# Antibody Fv substitutions against a bacterial IS4 family transposase

Target, an IS4 family transposase: MSSPPPTSHSALARFLLTVALIGSRQLQRQCQRIQRDIDALSDEALLAWVQRSPTWSLRRWLTVAELIKRGHRWRDIHPRQ

Starting Fv, with heavy (HC) and light (LC) chains each numbered sequentially: VH: QVQLQESGPGLVKPSETLSLTCTVSGFLYINLEIHWVRQAPGKGLEWLGVIDYGGSPNYNTPFTSRLTISVDTSKNQFSLKLSSVTAADTAVYYCAREVRLALEHWGQGTLVTVSS VL: EIVLTQSPDFQSVTPKEKVTITCRASQSVGTIVHWYQQKPDQSPKLLIKHASELMSGIPSRFSGSGSGTDFTLTINSLEAEDAATYYCQQTFTLPDTFGQGTKLEIK

The predicted pose of the binder on its target:
């Protein structure tokens, strides 16, 4: 029937494959696009966005980095996990 | 720039699987997220789930056992399958693209009728 | 699951009047609430995101406010083309949820 849902290992594999298939110039453009979205969001929205992002996604890690840069602690970023 | 179009059969028999495709045109990048939302005739909007380009879905709780959302990155296509359908699953099905937590771009919708 | 309750369910309104639609969340969603307009036989259209940010191309007579659990969509000086059903949505916590809708008609 349908395949089983992806596991955290499968999501990691897909993430690494995505990065490997994207050239460095395209990766840079994708990071810049994600960062513009991040810059447009309030701390509250970024916190919500982290909670809904897959663990192995570029967006999640860029969002976490931005929240830390804005002065949030690791504990405050992940209270719902 | 980004356009979405749903496609699939308009009629599905009870107990069978409803299968829909959302074709995304324009450019794609790794932070693309597609949501599925449905609307029964005369009723409100119901959120079904979301998937990112990496293929990691999140489903609305009532649908976790019946709903599969997937992506084929080679075709820029997002798929929805809903198994064991009943008349209650008759609805217009939309795909929509999230931008910064909000659904900015919507497909035109496709009506799926569950009937014998 | 966060339940969004809109009020009123239905309203018949004279053109040029002010309309206020409310959306109440069962628990705090911060400011992560969005408003959509849906006309008959059309897809929903995003009007306001993040409680108060008006989307490009949407007339300035539309505005939104609120935080926490209480949100409002306001239409100052209603126009005939504003006859539609309006939905609030929260995307603060999965699963995302919509309000039940508010249908506006023009007298």
């Amino acid at each position: 029937m349908s395949s089983p849902p992806p596991t955290s290992h499968s999501a990691l594999a897909r993430f690494l494959l995505t990065v490997a298939l994207i050239g460095s110039r395209q990766l840079q453009r994708q990071c810049q696009r994600i960062q513009r979205d991040i810059d447009a969001l309030s701390d509250e929205a970024l916190l919500a966005w982290v909670q809904r992002s897959p663990t192995w996604s570029l967006r999640r890690w860029l969002t976490v980095a931005e929240l830390i840069k804005r002065g949030h602690r690791w504990r405050d970023i992940h209270p719902r996990q | 720039q980004v356009q979405l179009q749903e496609s699939g059969p308009g009629l599905v028999k009870p107990s069978e699987t409803l299968s829909l495709t959302c074709t995304v045109s324009g450019f794609l990048y790794i932070n693309l997220e597609i949501h599925w939302v449905r609307q029964a005739p005369g009723k409100g909007l119901e959120w079904l789930g979301v998937i990112d380009y990496g293929g990691s879905p999140n489903y609305n709780t009532p649908f976790t056992s019946r709903l599969t959302i997937s992506v084929d990155t080679s075709k820029n296509q997002f798929s929805l399958k809903l198994s064991s359908v009943t008349a209650a699953d008759t609805a217009v099905y939309y795909c929509a693209r999230e931008v910064r937590l909000a659904l900015e771009h919507w497909g035109q919708g496709t009506l799926v009728t569950v009937s014998s | 699951e966060i339940v969004l309750t809109q009020s009123p369910d239905f309203q018949s309104v004279t053109p040029k009047e002010k309309v206020t639609i409310t959306c109440r969340a069962s628990q705090s969603v911060g400011t992560i609430v969005h408003w959509y307009q849906q006309k008959p036989d059309q897809s929903p259209k995003l009007l306001i995101k993040h409680a108060s940010e008006l989307m490009s191309g949407i007339p300035s007579r539309f505005s939104g406010s609120g935080s926490g659990t209480d949100f409002t969509l306001t239409i100052n000086s209603l126009e005939a083309e504003d006859a539609a059903t309006y939905y609030c949505q929260q995307t603060f916590t999965l699963p995302d949820t919509f309000g039940q809708g508010t249908k506006l008609e023009i007298k």

All structures and binding changes here were computed, and none was checked by experiment.

## The heavy-chain loops and the target's charged helices

The first design, HC Arg100→His/LC Leu94→Tyr, was predicted to weaken binding. In the starting Fv, HC Arg100 in CDR-H3 formed a salt bridge with target Asp37 and lay against Leu41, while LC Leu94 in CDR-L3 rested on target Arg52. The variant could not be placed reliably on the target, so its contacts were unknown, and neither substitution could be blamed alone.

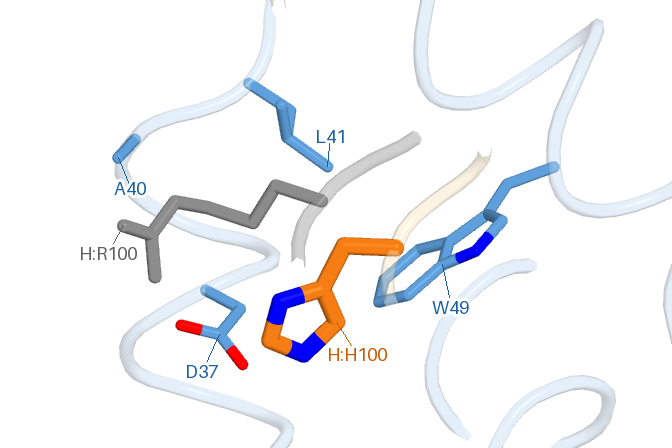
HC Arg100→His, with the old side chain in gray, the new one in orange, and target Asp37, Leu41 and Trp49 in blue. Throughout, dashed lines are the polar contacts of just the one model drawn; the text counts only contacts that most of the models share.

HC Asn31→Asp, in CDR-H1, was predicted to strengthen binding greatly and became the parent sequence. Asp kept the contact Asn had made with target Ile34 and added a salt bridge to Arg33. Nearby, HC Phe27 gained contacts with target Gln26 and Gln30, and HC Leu28 with target Ile22. These gains apparently outweighed the cost of placing a carboxylate near target Asp37.

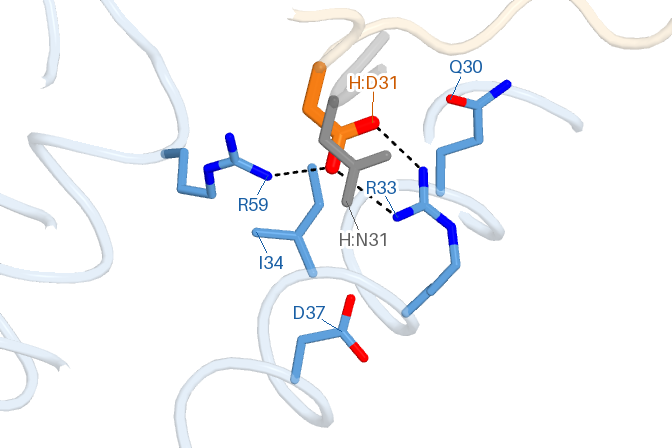
HC Asn31→Asp beside target Arg33, Ile34 and Asp37.

With HC Arg100→Leu, predicted binding weakened sharply. Leu touched target Asp37, Ile38, Leu41, Trp49 and Arg59, but could not replace the salt bridge to Asp37. The Fv shifted, and the new HC Phe27 and Leu28 contacts disappeared. Charge pairing seemed to matter more here than broader packing.

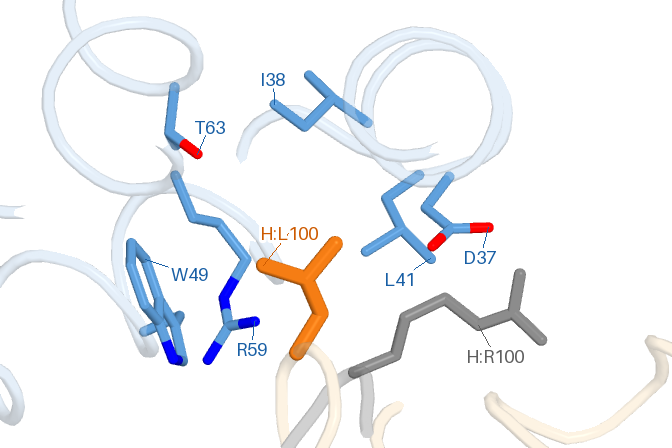
HC Arg100→Leu among target Asp37, Ile38, Leu41, Trp49 and Arg59.

HC Asp52→Ser, in CDR-H2, was predicted to strengthen binding and was carried forward alongside HC Asp31. Ser stayed against target Pro54 and added a backbone hydrogen bond to Arg14. HC Ile30 also gave up target Ile34 and reached Phe15, Val19 and Leu27. A smaller, neutral residue may have let the neighboring loop settle onto this hydrophobic patch.

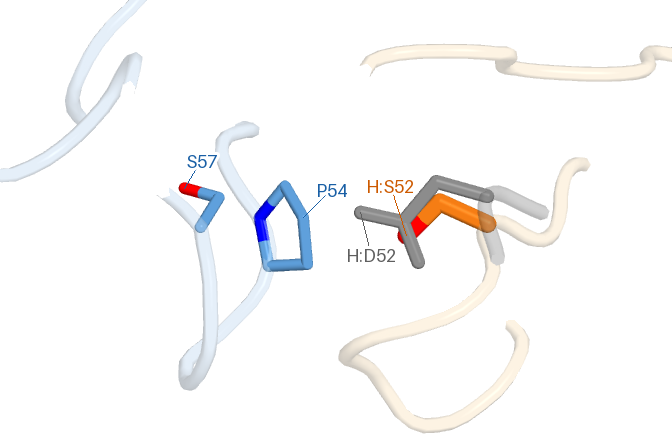
HC Asp52→Ser near target Pro54 and Ser57.

A large predicted weakening followed HC Glu33→Leu in CDR-H1. Glu had formed a salt bridge with target Arg59, whereas Leu only lay against Arg52 and Arg59, and the Fv changed position. Putting a hydrocarbon beside these arginines probably left their charge poorly compensated.

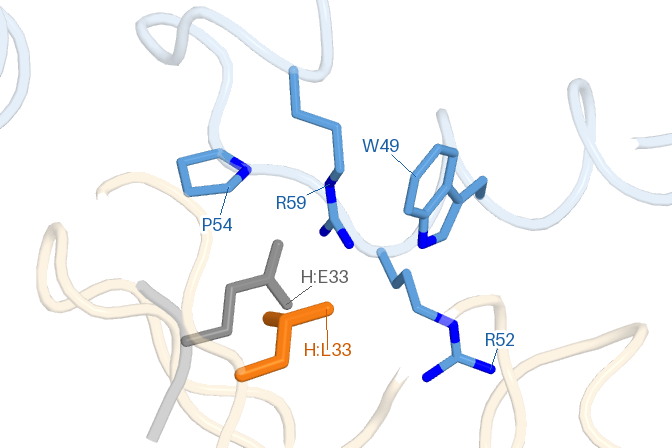
HC Glu33→Leu with target Trp49, Arg52 and Arg59.

## CDR-L3 and target Arg52

LC Leu94→Asp was predicted to weaken binding severely. An acid beside target Arg52 might look attractive, but no dependable model of the complex emerged to show a salt bridge. One possibility is that Leu supplied a nonpolar surface for the arginine, which already had an acidic partner in LC Asp96.

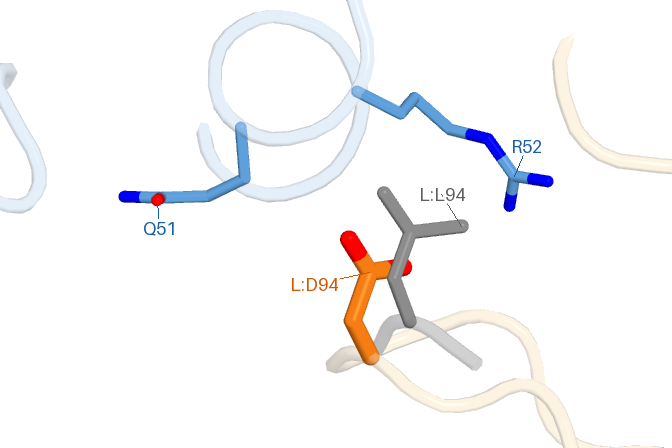
LC Leu94→Asp next to target Gln51 and Arg52.

For LC Asp96→Pro, computed binding was also far weaker. The salt bridge to target Arg52 gave way to a glancing contact, and CDR-H2 lost backbone hydrogen bonds to target Arg14 and Trp56. Proline both removes the charge and restricts the backbone, and either could have contributed.

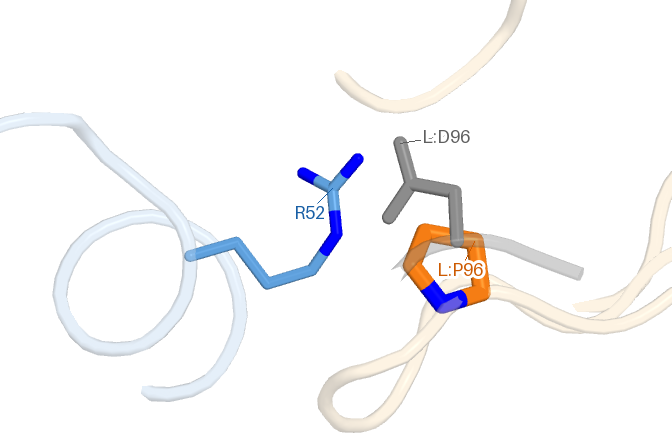
LC Asp96→Pro beside target Arg52.

LC Leu94→Ile was predicted to weaken binding. Both isomers rested on target Arg52, so the local contacts did not explain the difference. Farther away, HC Leu28 lost target Leu21, and HC Ile30 lost target Phe15 and Val19. Branching closer to the backbone may have altered the fit, consistent with a preference for leucine's particular shape.

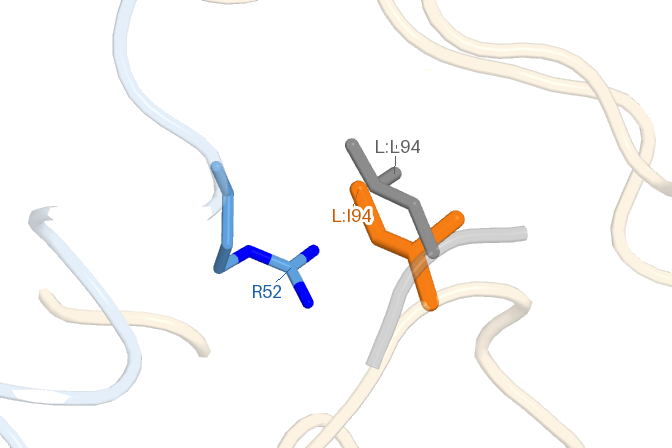
LC Leu94→Ile with target Arg52.

## CDR-H1, CDR-H2 and CDR-L1

Together, HC Tyr29→Phe/LC Ile32→Tyr were predicted to weaken binding greatly. In the parent sequence, HC Tyr29 lay against target Arg33 and LC Ile32 against target Ala45. One substitution removed a hydroxyl and the other added bulk, but the design yielded no trustworthy structure, and their effects could not be separated.

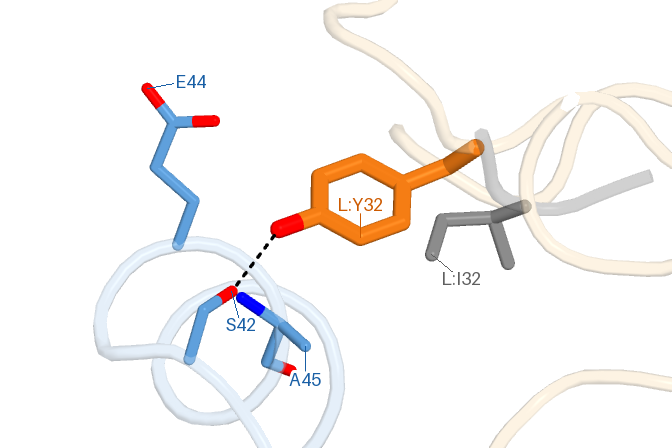
LC Ile32→Tyr near target Ser42, Glu44 and Ala45.

HC Gly54→Phe weakened modelled binding. Gly had made a backbone-to-backbone hydrogen bond with Trp56 in a target loop. Phe instead touched target Arg14, Phe15 and Ser57, while HC Ile30 lost target Phe15 and Val19. Glycine's small size and flexibility probably allowed a close backbone approach that was worth more than the ring's packing.

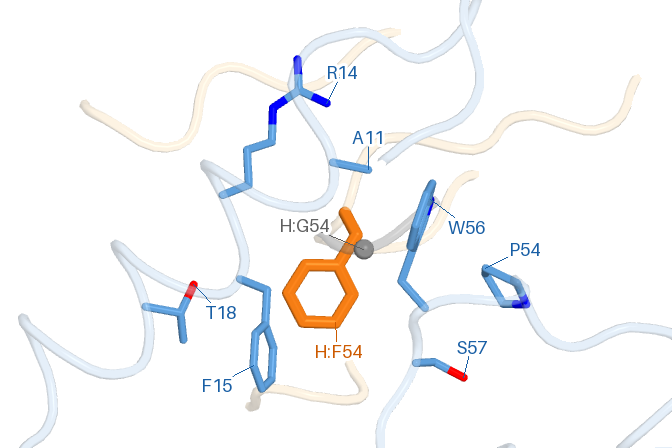
HC Gly54→Phe among target Arg14, Phe15, Trp56 and Ser57.

The CDR-L1 design LC Gly30→Gln/LC Thr31→Ile was predicted to bind far more weakly. Gln lay against target Glu44, which Gly had only grazed. Thr, however, had hydrogen-bonded to Glu44 through both backbone and side-chain interactions, and Ile merely brushed target Ser42 and Glu44. Losing those bonds was a plausible cause, although the Thr substitution was not tested alone.

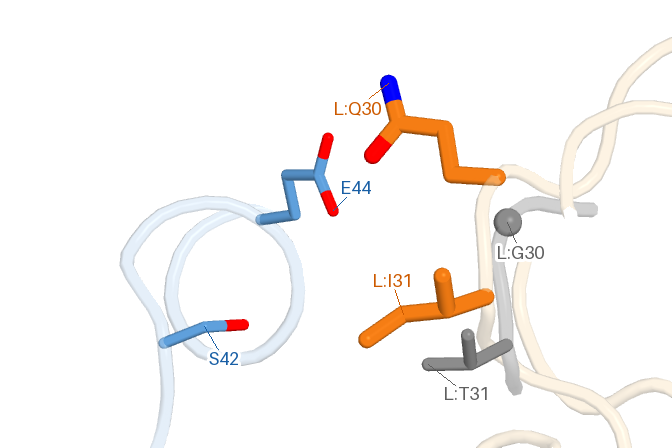
LC Gly30→Gln/LC Thr31→Ile beside target Ser42 and Glu44.

HC Ile30→Ser was predicted to weaken binding substantially. Ile had nestled among target Phe15, Thr18, Val19, Ile22, Leu27 and Gln30, whereas Ser made only a hydrogen bond to Gln30. The Fv moved, and HC Phe27 and Leu28 lost contacts too. A small polar side chain presumably could not fill this largely nonpolar site between helices.

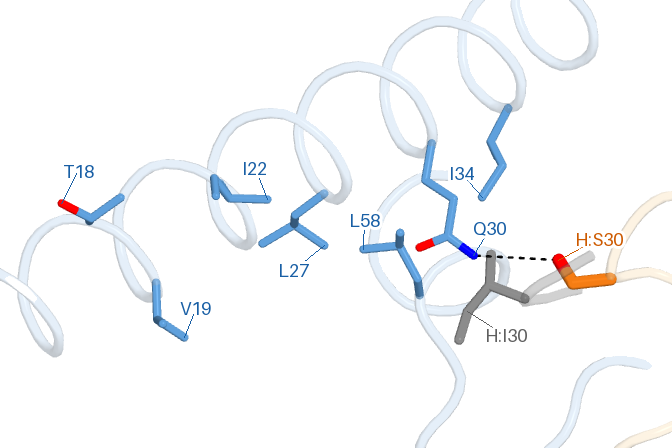
HC Ile30→Ser among target Thr18, Val19, Ile22, Leu27 and Gln30.

LC Gly30→Pro gave weaker predicted binding. Pro made fuller contact with target Glu44 than Gly had, yet CDR-H1 lost packing against target Phe15, Val19 and Leu21. A less flexible CDR-L1 may have changed how the Fv sat, though the local contact did not account for the result.

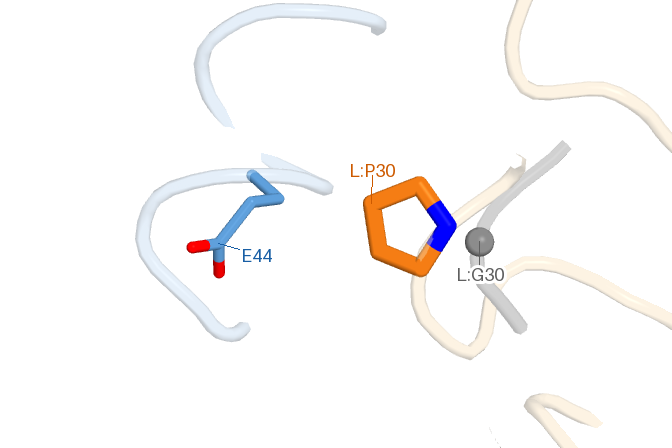
LC Gly30→Pro next to target Glu44.

## The target surfaces around Trp49 and Arg14

HC Leu101→Phe/LC Phe92→Tyr was predicted to strengthen binding, and both substitutions entered the parent sequence. HC Phe101 in CDR-H3 touched target Ala45, Trp49 and Arg52, as Leu had, and LC Tyr92 kept the contact with target Ala48. Like-charge approaches between HC Asp31 and target Asp37, and between HC Arg97 and target Arg33, disappeared, as did a hydrogen bond from HC Glu98 to target Trp49. Aromatic packing and reduced repulsion may both have helped.

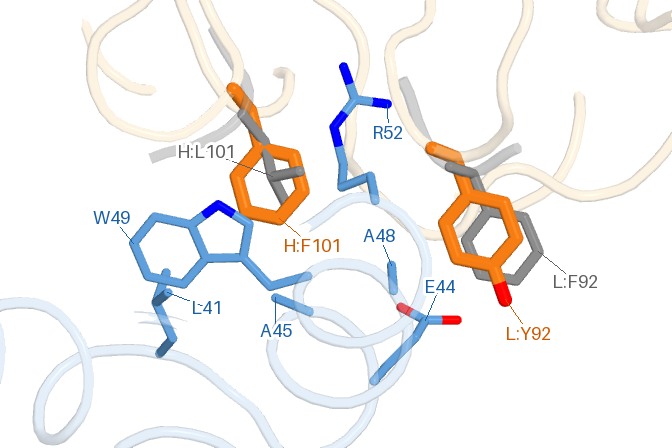
HC Leu101→Phe/LC Phe92→Tyr with target Ala45, Ala48, Trp49 and Arg52.

HC Ile51→Leu, in CDR-H2, left predicted binding essentially unchanged and was not kept. Both residues only skimmed target Arg14. The backbone hydrogen bond between HC Ser52 and that arginine was lost, suggesting that the bond was not the main benefit of Ser52.

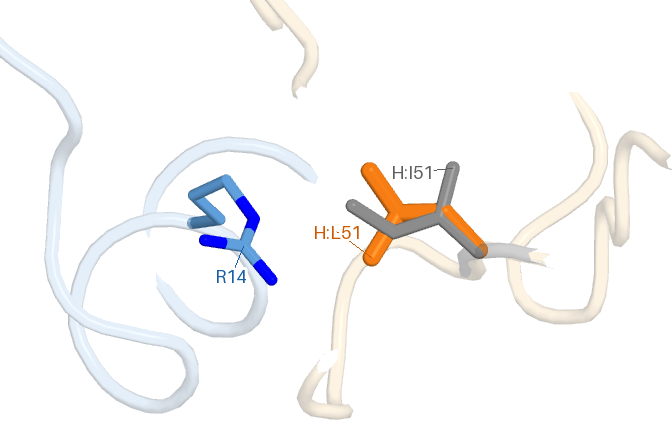
HC Ile51→Leu near target Arg14.

HC Phe101→Leu, with LC Tyr92 retained, was predicted to weaken binding. Leu still touched target Ala45, Trp49 and Arg52, but the like-charge approaches returned along with the HC Glu98 hydrogen bond, and CDR-H1 lost hydrophobic contacts. This reversion isolated a contribution from Phe, whose flat ring probably suited the neighboring tryptophan and arginine. The contribution of LC Tyr92 remained unresolved.

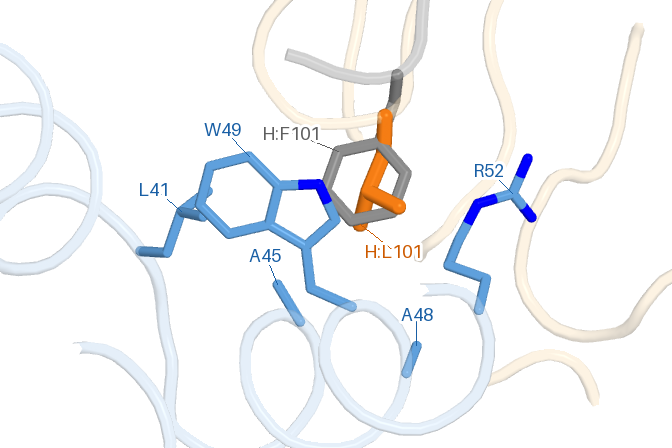
HC Phe101→Leu against target Ala45, Trp49 and Arg52.

## The whole interface

The highest-ranked design carried HC Asn31→Asp/HC Asp52→Ser/HC Leu101→Phe/LC Phe92→Tyr and was predicted to bind far more strongly than the starting Fv.

Its sequence: VH: QVQLQESGPGLVKPSETLSLTCTVSGFLYIDLEIHWVRQAPGKGLEWLGVISYGGSPNYNTPFTSRLTISVDTSKNQFSLKLSSVTAADTAVYYCAREVRFALEHWGQGTLVTVSS VL: EIVLTQSPDFQSVTPKEKVTITCRASQSVGTIVHWYQQKPDQSPKLLIKHASELMSGIPSRFSGSGSGTDFTLTINSLEAEDAATYYCQQTYTLPDTFGQGTKLEIK

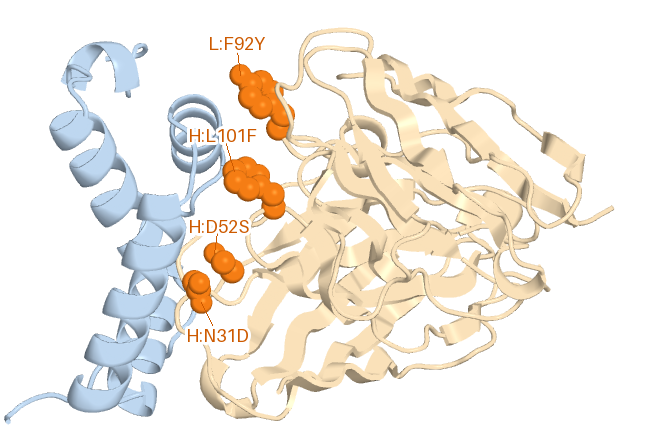
The final complex, with the target in pale blue, the Fv in pale orange and the side chains that differ from the start as orange spheres.

The predictions favored matching this target's charges: HC Asp31 with target Arg33, HC Glu33 with target Arg59, HC Arg100 with target Asp37, and LC Asp96 with target Arg52. They also favored well-fitted nonpolar side chains, namely Ile at HC 30 for the patch around target Val19, an aromatic ring at HC 101 beside target Trp49, and Leu at LC 94. Small residues fared best at HC 52, HC 54 and LC 30, and a hydrogen-bonding residue at LC 31 probably suited target Glu44.

They disfavored trading salt bridges for hydrophobic contact, replacing HC Ile30 or LC Leu94 with small polar residues, and filling the glycine positions at HC 54 and LC 30, even when the new side chain touched more of the target.